# Side-chain swaps in a minibinder against the Rieske iron-sulfur subunit

The binder covered a patch of β-strands and adjoining loops on the Rieske iron-sulfur subunit of the cytochrome bc1 complex. This surface combined small aliphatic and threonine side chains with exposed backbone groups and scattered charges.

Target sequence: MTVNTPDSAPAPTLSPFTRRTALAVGGLTVATVAAACGSDTTPTSTTPATGGSSAASGGTELAKVADIPDGGSLVVGQVLLARTGEAVVGHSVVCTHAGCPVQAAGANADCNCHGSQYNATTGAVLKGPATQPLAEVAVTVKDGAVLQA

Starting binder sequence, 68 residues: SPREEIRRIVEEEIKKYPDSESDVKANAATRFIRRLAKRGVKNFSSEMLKEINRMVAEVYEEVKARLQ

In the starting model, binder helix 2 ran from target K142 and D143, across V88 and V89, to E136. The following binder loop lay against target N119, T121, T122 and A124, and helix 3 met target T84. All structures and outcomes reported here came from a structural model and remain plausible predictions, untested by experiment. Each round applied one or two swaps to the parent sequence, meaning the best design up to that point, and was compared with it.

## Helix 2 and the preceding loop

Round 1 combined A26->G/T30->V, and predicted affinity fell sharply. In the parent, binder A26 rested against target E86 and V141, while binder T30 touched target V89 and hydrogen-bonded to the backbone of V88. The variant could not be placed reliably. Glycine removes a methyl group and tends to destabilize helices, and valine lacks the threonine hydroxyl, so either swap could have contributed.

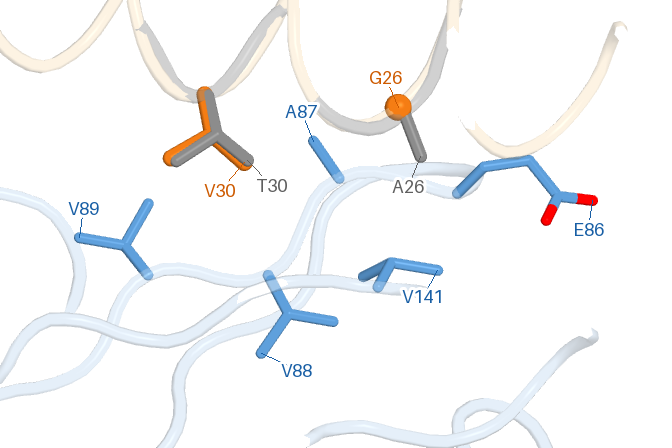
A26->G/T30->V superposed on the parent pose, with old side chains in gray, new ones in orange, and target E86, A87, V88, V89 and V141 in blue. In every panel, a dashed line is a polar contact in that particular model; some don't hold up in repeat predictions, and the text doesn't count them.

In round 2, Y17->N/I33->R was computed to be strongly unfavorable. Binder Y17 had only grazed target T140, V141 and K142, and binder I33 had sat loosely beside target T84, A87, V89 and T121. No dependable binding geometry emerged for the variant. A long, charged arginine may have been difficult to accommodate among those small, uncharged residues, although its effect was not separated from the loss of the tyrosine.

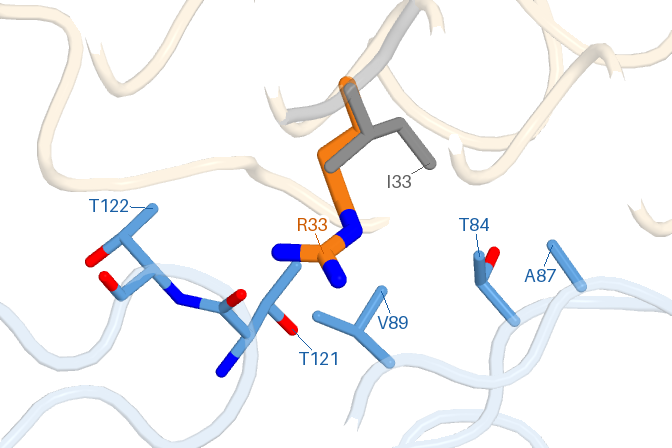
I33->R superposed on the parent pose, near target T84, A87, V89, T121 and T122.

Round 3 tested T30->V alone, and the modelled interaction became much weaker. The valine packed against target A87 and V89, but the hydrogen bond to the V88 backbone disappeared. Elsewhere, binder N27 lost its packing with target V141, binder K38 its salt bridge with target E136, and binder F44 its contact with target T121. Because valine nearly matches threonine in shape, the result suggested that the hydroxyl helped to hold helix 2 in register.

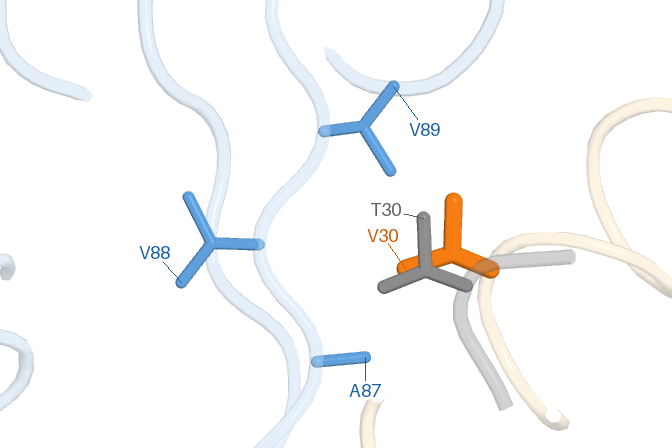
T30->V beside target A87, V88 and V89.

## The perimeter of the interface

With L49->S in round 4, predicted affinity was essentially unchanged. On binder helix 3, leucine packing against target T84 gave way to a serine hydrogen bond with the same residue, and binder F44 gained contact with T84 as well. Threonine offers both a methyl and a hydroxyl, which may explain why either partner served. The parent sequence kept L49.

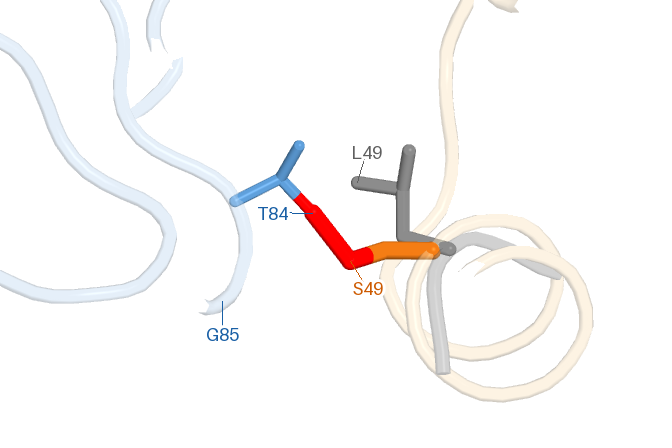
L49->S beside target T84 and G85.

Round 5 introduced D23->E, and predicted affinity decreased steeply. Like the aspartate, the glutamate on helix 2 lay against target K142 and hydrogen-bonded to the backbone of D143, close to that residue's negative charge. These local contacts did not explain the result. However, packing was lost between binder N27 and target V141 and between binder F44 and target T121, so the longer side chain may have displaced the binder.

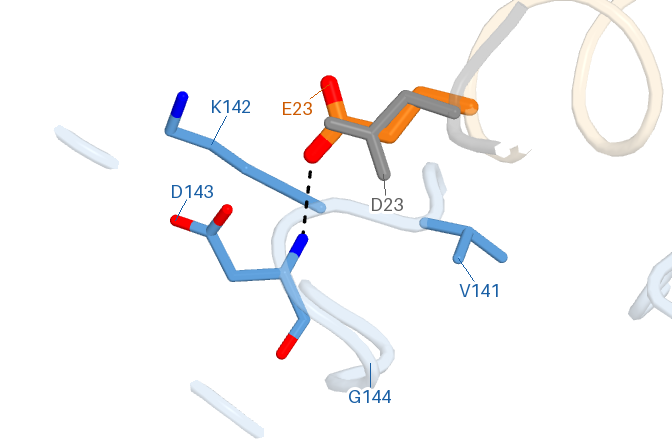
D23->E beside target V141, K142, D143 and G144.

The swap in round 6 was N43->M, and predicted affinity rose. This binder loop position exchanged a hydrogen bond with target N119 for packing against target L126. An exposed hydrogen bond competes with water, so covering a leucine with a flexible, nonpolar side chain was probably worth more. M43 entered the parent sequence.

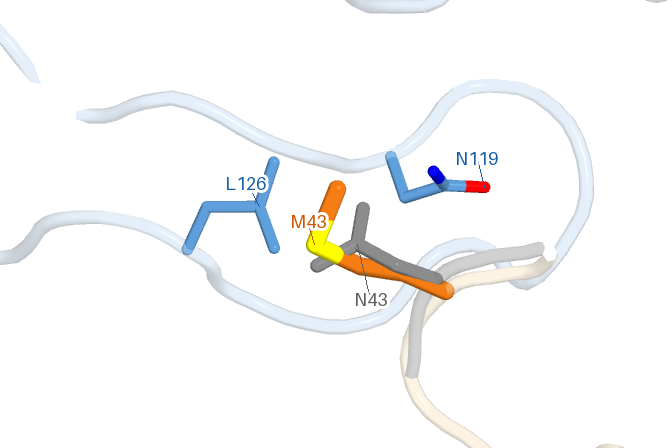
N43->M with target N119 and L126.

Round 7 paired A29->P/A37->V, and the modelled interaction grew stronger. On helix 2, binder A29 had scarcely reached target A87, whereas proline packed against it. Binder V37 maintained the alanine's contact with target T122, and binder N53 gained a further hydrogen bond to target T84. Both larger side chains may have improved the fit, despite the usual cost of proline in a helix, but neither was tested alone. Both were carried forward with M43.

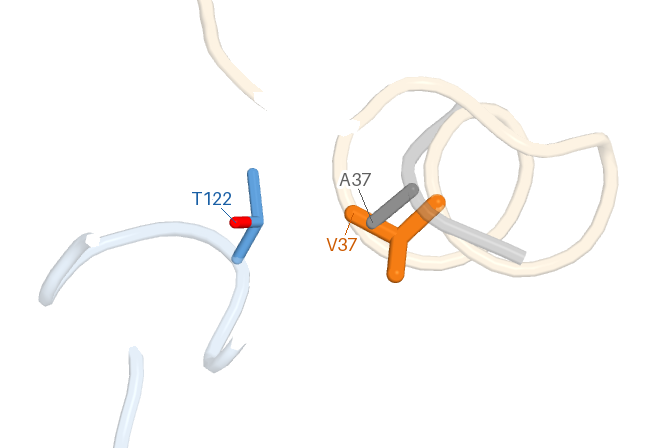
A37->V against target T122.

## The face toward the target's threonine loop

In round 8, I33->M/F44->G produced a large decrease in predicted affinity. Binder M33 reached target V89, but glycine removed the ring that had covered target T121 and T122. New packing appeared between binder T30, M43 and S46 and target A87, T122 and T121, respectively. Meanwhile, binder T30 lost its hydrogen bond to the target V88 backbone, and binder R34 lost those it made in the parent to target H91 and the V137 backbone. The added packing apparently did not offset these losses.

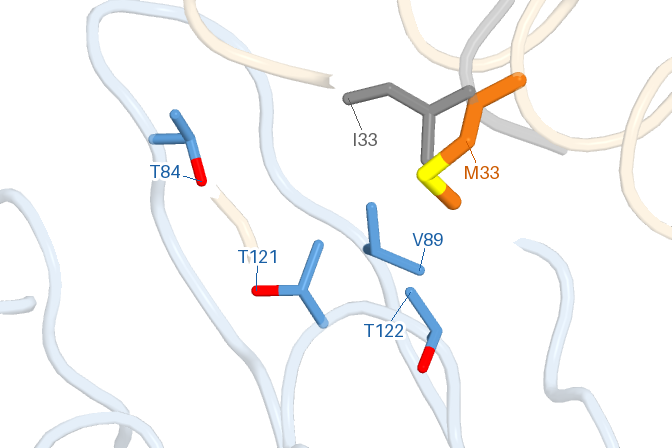
I33->M among target T84, V89, T121 and T122.

Round 9 made the single swap F44->V, which was computed to be highly unfavorable. Where the phenylalanine had spanned target T121 and T122, valine only brushed T122, although binder I33 now contacted T121. Hydrophobicity alone therefore seemed insufficient, and this loop position probably needed a side chain long enough to reach the threonines.

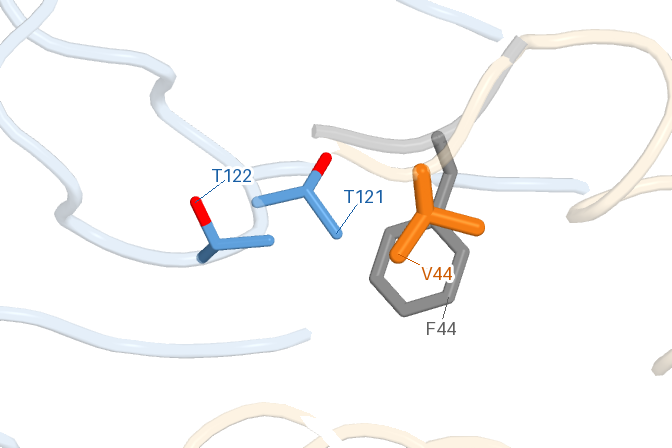
F44->V opposite target T121 and T122.

After I33->Y/L49->F in round 10, predicted affinity fell substantially. Binder Y33 packed against target V89 and hydrogen-bonded to the T122 backbone, while binder F49 extended beyond target T84 to A87, V89 and T121. However, binder V37 moved from target T122 to E136, binder T30 lost contact with target V89, and binder R34 lost its hydrogen bond to target H91. The rings together may have crowded helix 2 out of position.

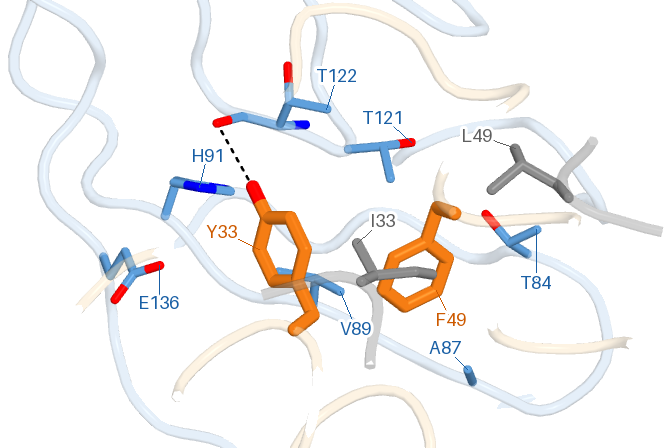
I33->Y/L49->F with target T84, A87, V89, H91, T121, T122 and E136.

Round 11 applied the reversion M43->N, and the modelled interaction weakened. The hydrogen bond to target N119 returned at the expense of packing against target L126. This agreed with round 6 and showed that the preference for methionine persisted alongside binder P29 and V37. M43 was retained.

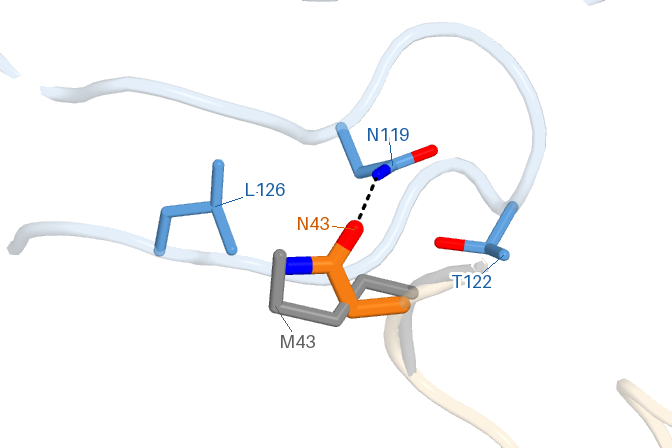
M43->N with target N119, T122 and L126.

## Contacts along the target strands

Round 12 combined A26->G/N53->Y, and predicted affinity decreased greatly. In the parent, binder N53 on helix 3 hydrogen-bonded to both the backbone and side chain of target T84, and binder A26 fitted against target E86 and V141. The variant's position on the target was uncertain. Tyrosine would be unlikely to reproduce the compact amide's bonding, but the glycine may also have been responsible.

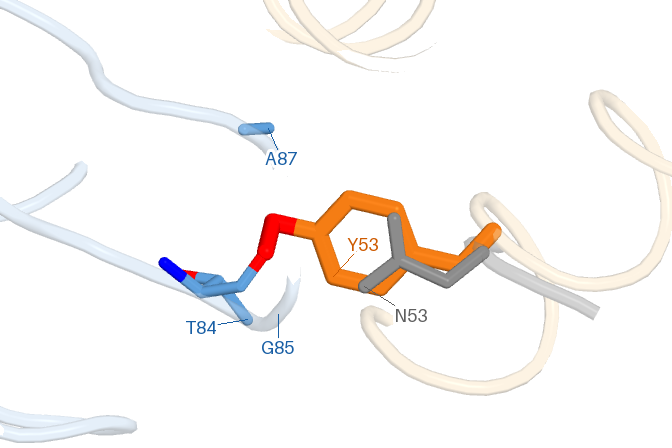
N53->Y beside target T84, G85 and A87.

In round 13, R34->K made the modelled interaction far weaker. The arginine on binder helix 2 had packed against target V89 and E136, formed a salt bridge with E136, and hydrogen-bonded to H91 and the backbones of G90 and V137. Lysine made only glancing contact with target V89, E136 and A138. Since the charge was preserved, the site probably depended on the flat guanidinium group, which donates hydrogen bonds in several directions.

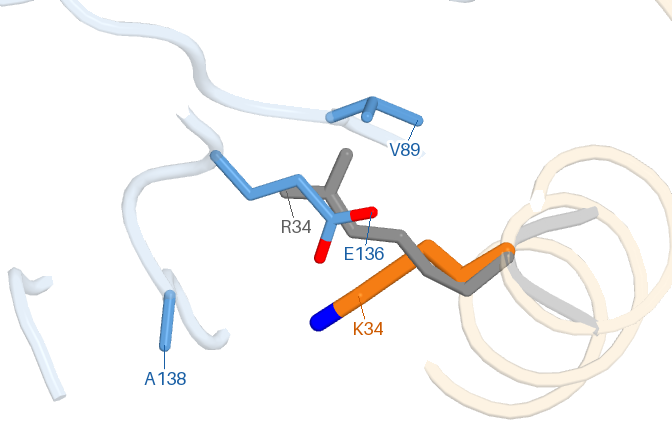
R34->K near target V89, E136 and A138, with the parent binder superposed on the variant pose.

Round 14 tested D23->Q, and predicted affinity fell markedly. In this parent, binder D23 formed a salt bridge with target K142 in addition to its hydrogen bond with the D143 backbone. The variant yielded no trustworthy pose. Glutamine would relieve any repulsion from target D143, but it would also forfeit the salt bridge. Together with round 5, this suggested that the short reach of aspartate mattered, possibly along with its charge.

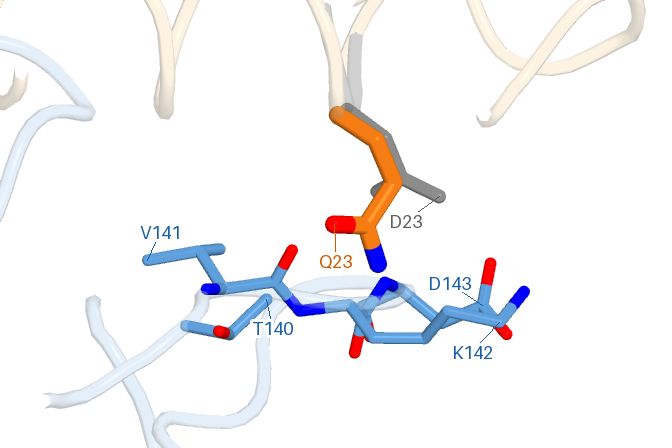
D23->Q superposed on the parent pose, near target T140, V141, K142 and D143.

I33->A, in round 15, was computed to be very unfavorable. Binder I33 had made only marginal contact with target T84, V89 and T121, yet the alanine variant could not be positioned with confidence. Direct contacts did not account for so large an effect. The isoleucine may instead have supported the binder's own fold beneath the interface.

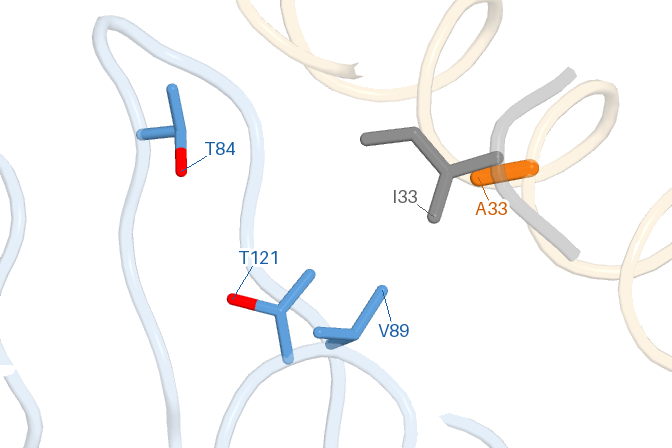
I33->A near target T84, V89 and T121.

Round 16 introduced Y17->F/P29->W, and the modelled interaction weakened greatly. Binder F17 kept the tyrosine's packing against target K142 and added T140, while binder W29 extended from target A87 to T84. Binder A26 also gained contact with target A87. However, binder N53 lost its hydrogen bonds to target T84, and binder D23 lost its salt bridge with target K142. The bulky tryptophan may have displaced N53, although the swaps were not examined separately.

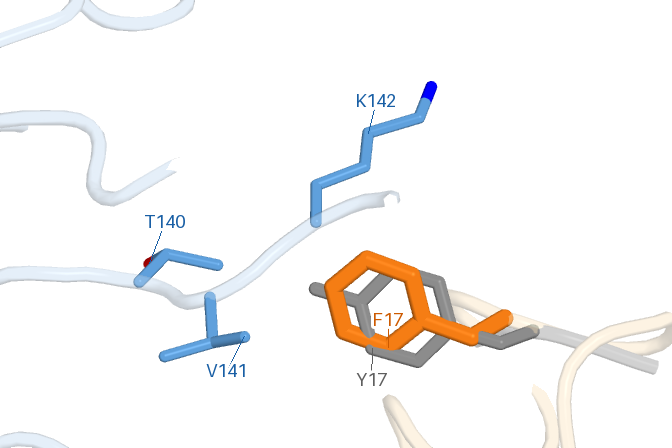
Y17->F beside target T140, V141 and K142.

In round 17, T30->R/F44->L left predicted affinity about level. Binder R30 still touched target V89, but replaced the hydrogen bond to the V88 backbone with one to the backbone of V139, against which it also packed. Binder L44 retained contact with target T122 but not T121. Binder I33 gained packing with target V89 and T121, and binder M43 with target N119. Unlike the valines tried at these positions, arginine could still bond to backbone and leucine could still pack against T122, which may explain the tolerance, although opposing effects could not be excluded. Neither swap was adopted.

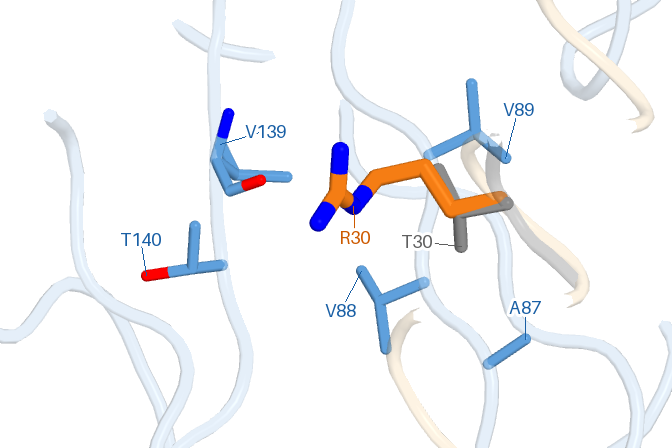
T30->R with target A87, V88, V89, V139 and T140.

## The interface as a whole

The best design overall carried A29->P/A37->V/N43->M. Its interface was modelled with confidence, and its predicted affinity was far higher than that of the starting binder.

Final binder sequence: SPREEIRRIVEEEIKKYPDSESDVKANAPTRFIRRLVKRGVKMFSSEMLKEINRMVAEVYEEVKARLQ

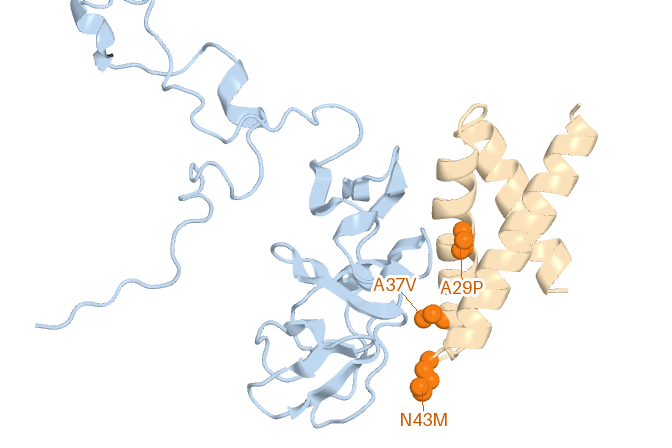
The final complex, with the target in pale blue, the binder in pale orange, and the side chains from A29->P/A37->V/N43->M as orange spheres.

The predictions favored a binder that hydrogen-bonded to the target's exposed backbone through side chains of suitable length. On the binder, this meant aspartate at position 23 beside target K142 and D143, a hydrogen-bonding residue such as threonine at 30, and arginine at 34 for the network around target E136. Binder N27 and N53 also bonded to target backbone, although their individual contributions were not isolated.

Around these polar anchors, the predictions favored moderate nonpolar packing: methionine at binder position 43 against target L126, a large side chain such as phenylalanine at 44 over target T121 and T122, isoleucine at 33, and proline at 29 together with valine at 37. Position 49 accepted either leucine or serine. The predictions argued against seemingly conservative swaps that altered an anchor's reach or bonding group, and against trimming position 33 to alanine or 44 to valine. On the evidence of paired swaps only, they also disfavored glycine at 26 and new aromatic bulk near target T84 and V89, where extra packing came at the cost of existing hydrogen bonds.